# Side-chain replacements in a minibinder against a WGR domain-containing protein

The target is a WGR domain-containing protein from the Brucella/Ochrobactrum group.

Target sequence: MTATILNISPARSGAGNVKAYFDVQLDSGLKLYRLRLTQGRNGYRVYGPRDQFGDTVTLPIALADQLAIIAKGAVANHGCS

Starting binder sequence: SSPAEREILESAIRRFRRLAEKTDKPFEELTNMVFSIVPPLEKTQKELRKIFAKIYAEVVKAKQ

Folding the sequences together gives this model.
């Protein structure tokens, strides 16, 4: 499964461990909006957004790991430009 | 669709049910809340709306 970053924004100060918010489009054309790139002790992880009703989407672990790698690179390039 | 995408879409279905159970929002509003995060392609959207309608009817009936 591959994915293309559609939009990525670094998180503001005070966002806790969230480093960026981003949108992606998967190879099938399926889009996922408002994903969170988080940084923990063991590296980056990706989650779907939360709202007052809980989690909005559950990502399979393998896809979330791939998205973390892609988003980490995209965030680094965003900050350098 | 791939197994990963199927899993994502199944989570969207579970999200719809949870929203219907926890709120009194109309069907279209609940559907829009789910599709705003995971907007499926048109074919898939039509199929999901059929599933959502069945769930909505079940949940509304259970609240009566």
């Amino acid at each position: 499964m591959t994915a293309t970053i559609l939009n990525i924004s670094p998180a503001r100060s005070g966002a806790g461990n969230v480093k960026a918010y981003f949108d992606v489009q998967l190879d099938s054309g399926l889009k996922l909006y408002r994903l969170r790139l988080t940084q923990g002790r063991n590296g980056y992880r990706v989650y779907g957004p939360r709202d007052q009703f809980g989690d909005t989407v559950t990502l399979p672990i393998a896809l979330a790991d791939q998205l973390a790698i892609i988003a980490k690179g995209a965030v680094a390039n965003h900050g350098c430009s | 669709s791939s197994p990963a995408e199927r899993e994502i879409l199944e989570s969207a279905i579970r999200r719809f049910r949870r929203l219907a159970e926890k709120t009194d929002k109309p069907f279209e509003e609940l559907t829009n809340m789910v599709f705003s995060i995971v907007p499926p392609l048109e074919k898939t959207q039509k199929e999901l709306r059929k599933i959502f309608a069945k769930i909505y009817a079940e949940v509304v009936k259970a609240k009566q």

All structures and binding effects are computed, not measured.

## 1. Glu5Gln and Arg15Ser

Computed against the starting design, Glu5Gln with Arg15Ser is negative for binding. Gln5 keeps the hydrogen bond to target Ser28. Ser15 gains one to the backbone of target Thr56 but gives up arginine's salt bridge with target Asp51. That charge pair is a plausible cost, although neither replacement is isolated.

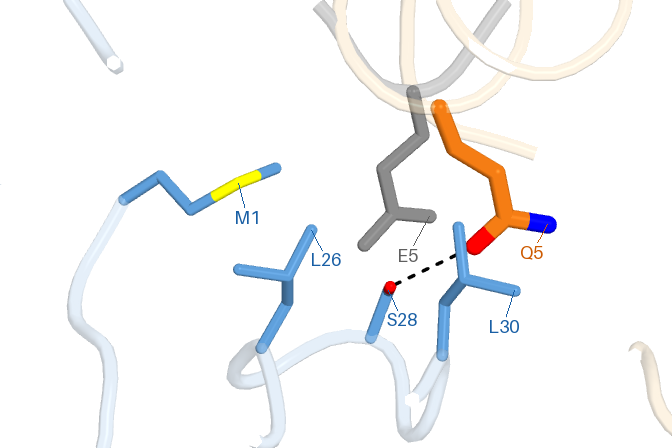
Glu5Gln, with the old side chain gray, the new one orange and target residues, including Ser28 and Leu30, blue. Only one of the repeated predictions is pictured each time, with dashes for its possible hydrogen bonds; the text goes by what most predictions agree on, which may be fewer bonds.

## 2. Leu41Asp

The Leu41Asp mutant, set against the starting design, is a stronger predicted binder and becomes the incumbent. Leu41, in a binder loop, only grazes target Ser28 and Gly29, and Asp41 makes no lasting contact. The contacts do not explain the gain, though a charged side chain may suit a position left largely to water.

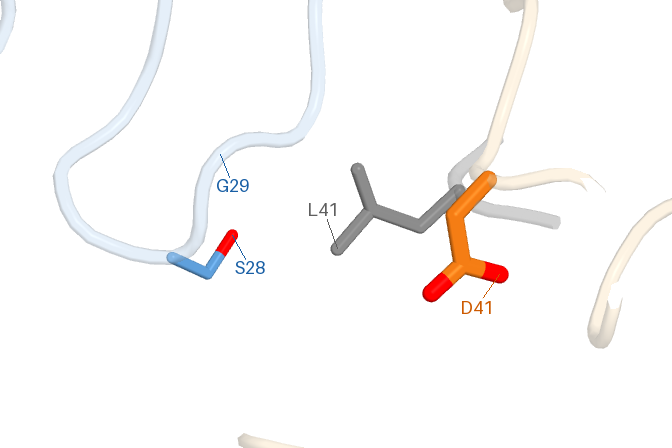
Leu41Asp beside target Ser28 and Gly29.

## 3. Leu19Gln and Pro40Arg

When Leu19Gln and Pro40Arg are applied, binding is expected to weaken sharply. In the incumbent, Leu19 of helix 1 rests against target Phe53, while loop residue Pro40 brushes target Leu30. The mutant cannot be placed reliably on the target. A polar amide may cover the aromatic ring poorly, or losing proline may loosen the loop.

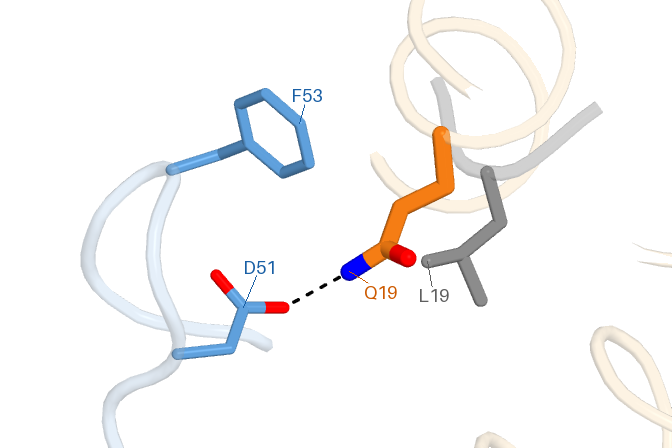
Leu19Gln with target Asp51 and Phe53.

## 4. Glu5Tyr and Ile8Gln

The Glu5Tyr and Ile8Gln replacements greatly reduce predicted affinity. On helix 1, Glu5 hydrogen-bonds to target Ser28, and Ile8 sits against target Leu32, Leu59 and Pro60. No dependable complex emerges for the mutant. Glutamine probably suits that nonpolar patch poorly, but the bulky tyrosine may also contribute.

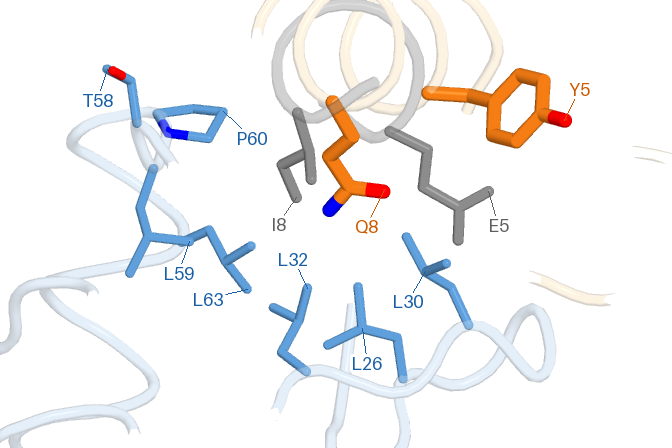
Ile8Gln and Glu5Tyr laid onto the earlier design's pose, with target Leu30, Leu32, Leu59 and Pro60.

## 5. Thr23Val and Ser36Ile

The computed effect of Thr23Val with Ser36Ile is negative for binding. Loop position 23 still leans on target Phe53, and helix 2 position 36 still only skims target Tyr33. Binder Met33 gains contact with target Phe53 as binder Lys22 loses it. Both replacements trade a hydroxyl for nonpolar surface without finding new partners, which may explain the decline.

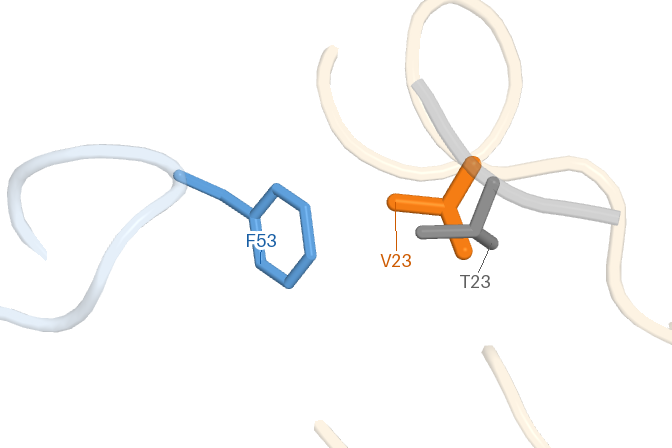
Thr23Val beside target Phe53.

## 6. Glu47Arg

The Glu47Arg mutant is predicted to bind about as well as the incumbent, which is retained. Neither side chain at this helix 3 position engages the target steadily, probably why reversing the charge matters little.

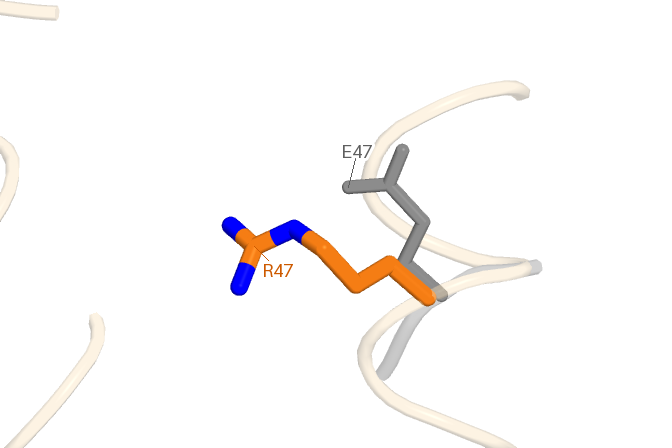
Glu47Arg, with no target residue near enough to draw.

## 7. Ile37Phe and Pro40Ile

With Ile37Phe and Pro40Ile applied, modelled binding weakens greatly. Ile37 of helix 2 forms a backbone hydrogen bond with target Tyr33 and nestles among target Arg34, Pro49, Thr56 and Val57. The mutant's placement is uncertain. Phenylalanine may be too large for this site, but the loss of Pro40 could also be responsible.

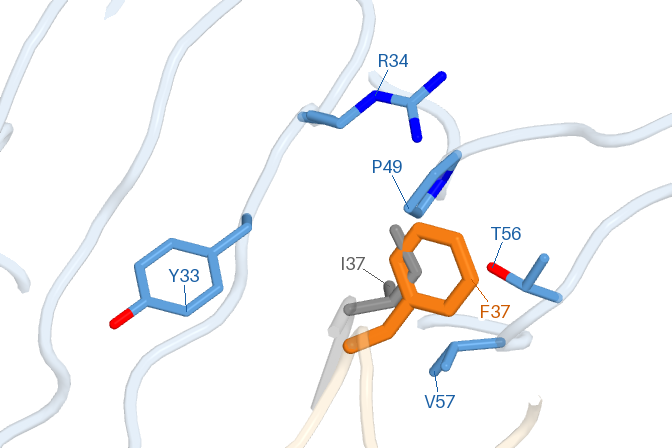
Ile37Phe among target Tyr33, Arg34, Pro49, Thr56 and Val57.

## 8. Ser11Ala and Pro40Ile

The Ser11Ala and Pro40Ile replacements sharply reduce predicted affinity. Ser11 of helix 1 hydrogen-bonds to the backbone of target Thr58, which an alanine side chain cannot do, and isoleucine lacks proline's restraint on the loop. Either could matter, and the mutant yields no trustworthy complex to inspect.

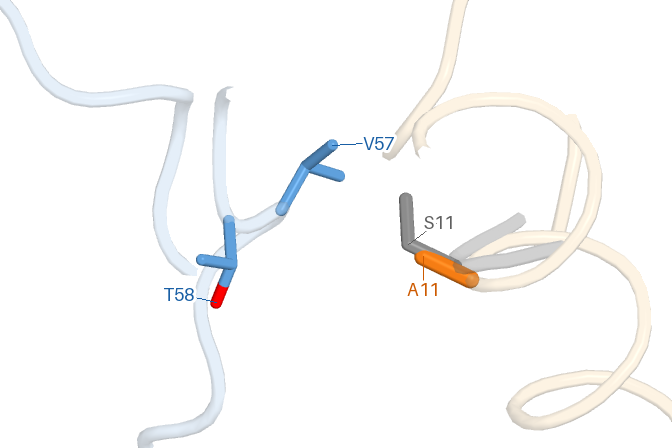
Ser11Ala with target Val57 and Thr58.

## 9. Glu7Asn

Computed against the incumbent, Glu7Asn is negative for binding. Glu7 of helix 1 lies against target Pro60, which Asn7 hardly reaches. Glutamate's extra length, or perhaps its charge, appears useful here.

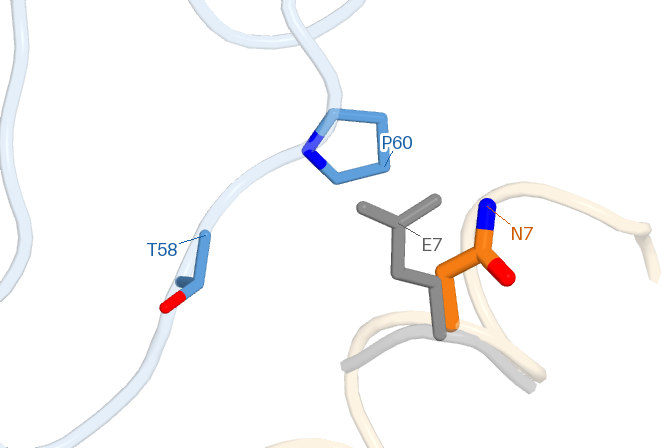
Glu7Asn near target Thr58 and Pro60.

## 10. Ala4Gln and Ile37Lys

The mutant combining Ala4Gln and Ile37Lys is a far weaker predicted binder than the incumbent. On helix 1, Gln4 keeps contact with target Met1 and adds target Pro60. Lys37 retains the backbone bond and contact with target Pro49, but loses target Arg34, Thr56 and Val57. Binder Arg18 also loses its bond to the backbone of target Asp55. A charge in the site that isoleucine filled is the likelier cause, though it is not isolated.

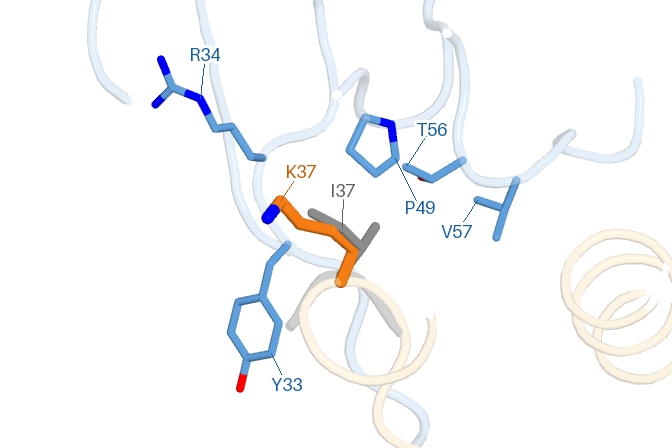
Ile37Lys among target Tyr33, Arg34, Pro49, Thr56 and Val57.

## 11. Glu5Lys

When Glu5Lys is applied, predicted binding stays about the same, and the incumbent stands. Glu5 hydrogen-bonds to target Ser28 and rests on target Leu30, whereas Lys5 only brushes both. Those contacts and the negative charge therefore seem dispensable.

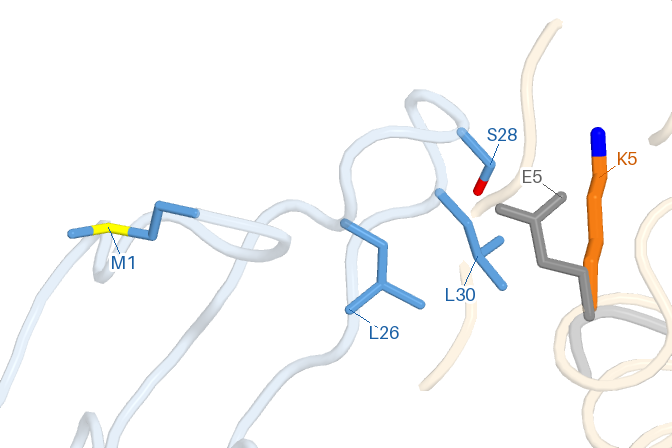
Glu5Lys near target Ser28 and Leu30.

## 12. Ser11Ala

The Ser11Ala replacement alone reduces predicted affinity. Alanine loses the hydrogen bond to the backbone of target Thr58 and most of the packing against target Val57 and Thr58, suggesting that the small hydroxyl matters. The decline is milder than in mutant 8, implying that Pro40Ile adds harm there.

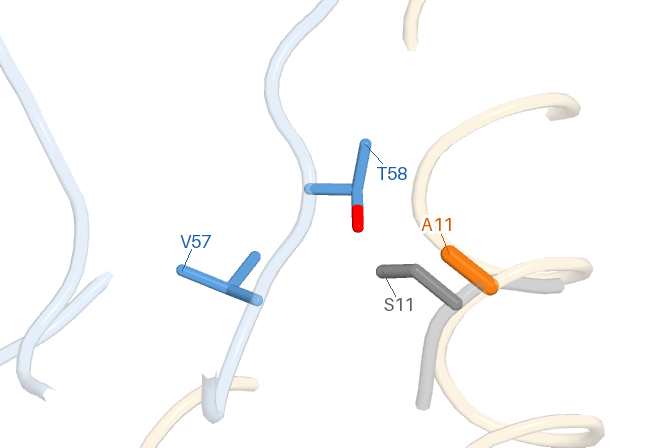
Ser11Ala beside target Val57 and Thr58.

## 13. Ile37Leu

The computed outcome of Ile37Leu is negative for binding. Leucine keeps the backbone bond and contacts with target Pro49 and Thr56, but loses target Arg34 and Val57. Binder Arg18 and Lys22 also release target Asp55 and Phe53, respectively. Since leucine and isoleucine are isomers, the site appears to select for shape as well as hydrophobicity.

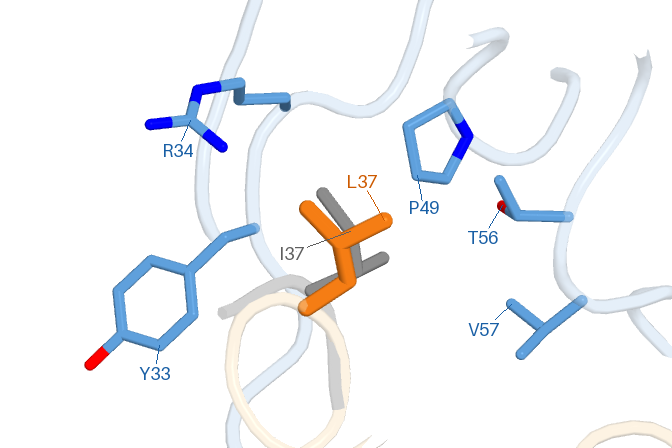
Ile37Leu among target Tyr33, Arg34, Pro49, Thr56 and Val57.

## 14. Glu7Asp and Thr23Ile

The mutant carrying Glu7Asp and Thr23Ile is a weaker predicted binder than the incumbent. Asp7 still meets target Pro60, Ile23 still meets target Phe53, and binder Glu5 adds target Leu26, so the contacts leave the decline unexplained. It does echo the shortening at position 7 in mutant 9 and the hydroxyl loss at position 23 in mutant 5.

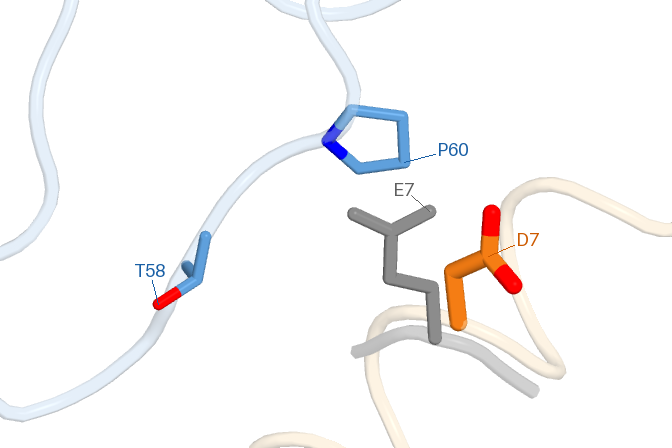
Glu7Asp near target Thr58 and Pro60.

## 15. Glu5Leu

When Glu5Leu is applied, binding is expected to weaken. Leucine stays against target Leu30 but cannot hydrogen-bond to target Ser28. Lysine loses that bond without penalty, so a better inference is that this position prefers a polar tip.

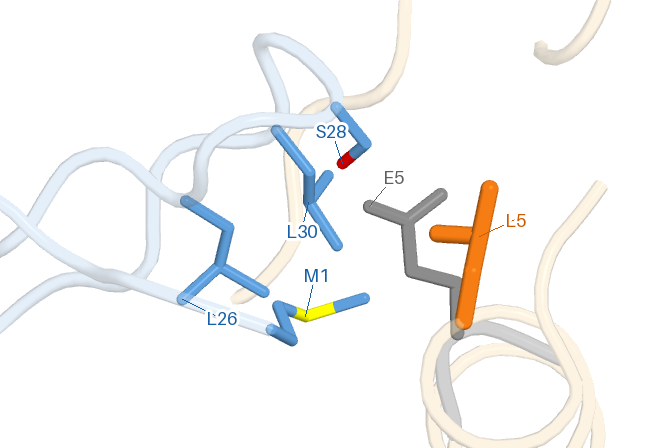
Glu5Leu near target Ser28 and Leu30.

## 16. Val38Asn

The Val38Asn replacement greatly reduces predicted affinity. Loop residue Val38 sits against target Leu32 and Val57, whereas the mutant has no reliable bound arrangement. Burying an amide against these nonpolar side chains would probably strip away its water without supplying hydrogen-bond partners.

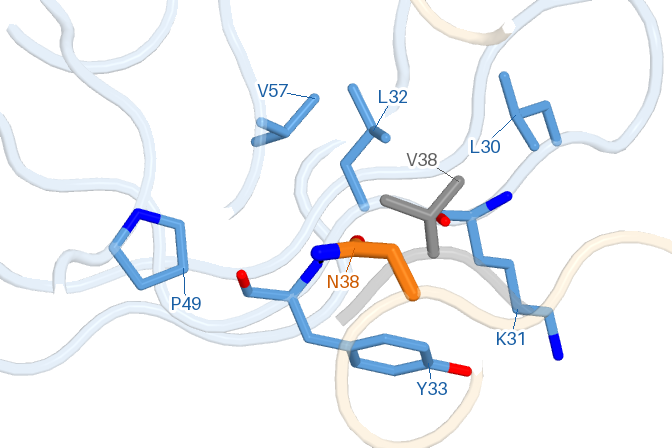
Val38Asn with target Leu30, Leu32 and Val57.

## 17. Thr31Val

Computed against the incumbent, Thr31Val is positive for binding and is carried forward with Leu41Asp. Neither residue at this helix 2 position holds a target contact, so the interface offers no explanation. Exchanging a hydroxyl for a methyl may improve the binder's own packing.

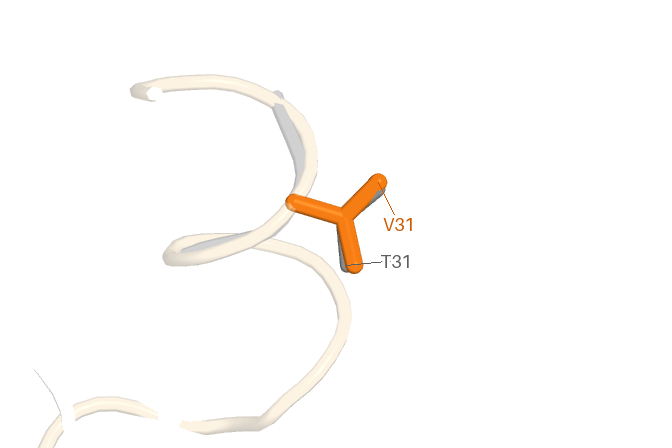
Thr31Val, with no target residue near enough to draw.

## 18. Pro39Glu and Val60Gln

The mutant combining Pro39Glu and Val60Gln is a far stronger predicted binder than the incumbent, and both replacements are kept. Like Pro39, loop residue Glu39 lies against target Lys31 and Tyr33. It adds a hydrogen bond to target Tyr33 and a backbone-to-backbone bond with target Lys31, plausibly using the amide hydrogen that proline lacks. Binder Pro40 now settles on target Leu30. Binder position 60, in helix 3, has no stable contact before or after. The contacts point to Glu39, although its effect is not isolated.

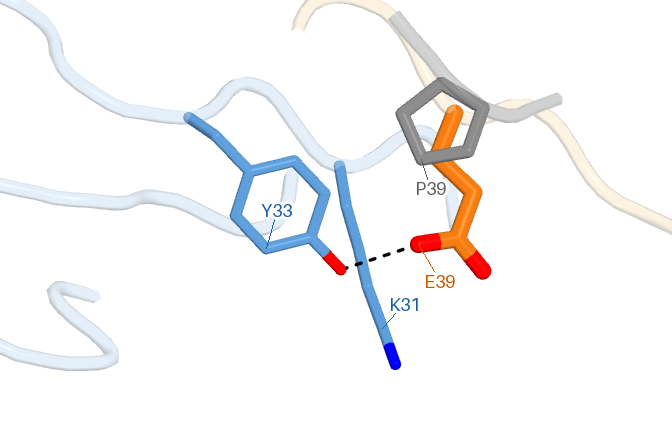
Pro39Glu with target Lys31 and Tyr33.

## Final design and the target's preferences

The best design carries Thr31Val, Pro39Glu, Leu41Asp and Val60Gln. It is predicted to bind far better than the start, with a confidently modelled interface.

Final binder sequence: SSPAEREILESAIRRFRRLAEKTDKPFEELVNMVFSIVEPDEKTQKELRKIFAKIYAEVQKAKQ

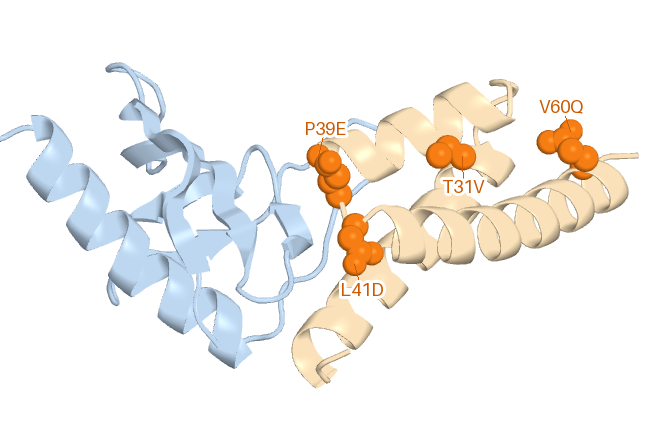
The final complex, with the target pale blue, the binder pale orange and side chains that differ from the start as orange spheres.

The predictions favor a nonpolar center: binder Ile8 against target Leu32, Leu59 and Pro60, binder Val38 against target Leu32 and Val57, and isoleucine's particular shape at position 37. Beside it, they favor backbone bonds from binder positions 37 and 39 to target Tyr33 and Lys31, with glutamate at 39 and proline kept at 40.

On helix 1, they favor the long Glu7, the Ser11 hydroxyl and a polar residue at position 5, with Arg15 facing target Asp51 and Leu19 covering target Phe53. Support for binder positions 8, 15, 19, 39 and 40 comes from paired replacements and is less certain. Outside the contacts, binder Val31 and Asp41 are preferred.

The predictions argue against polar or charged groups in the nonpolar center, reshaping position 37, shortening position 7, and adding nonpolar surface at the rim without a new partner.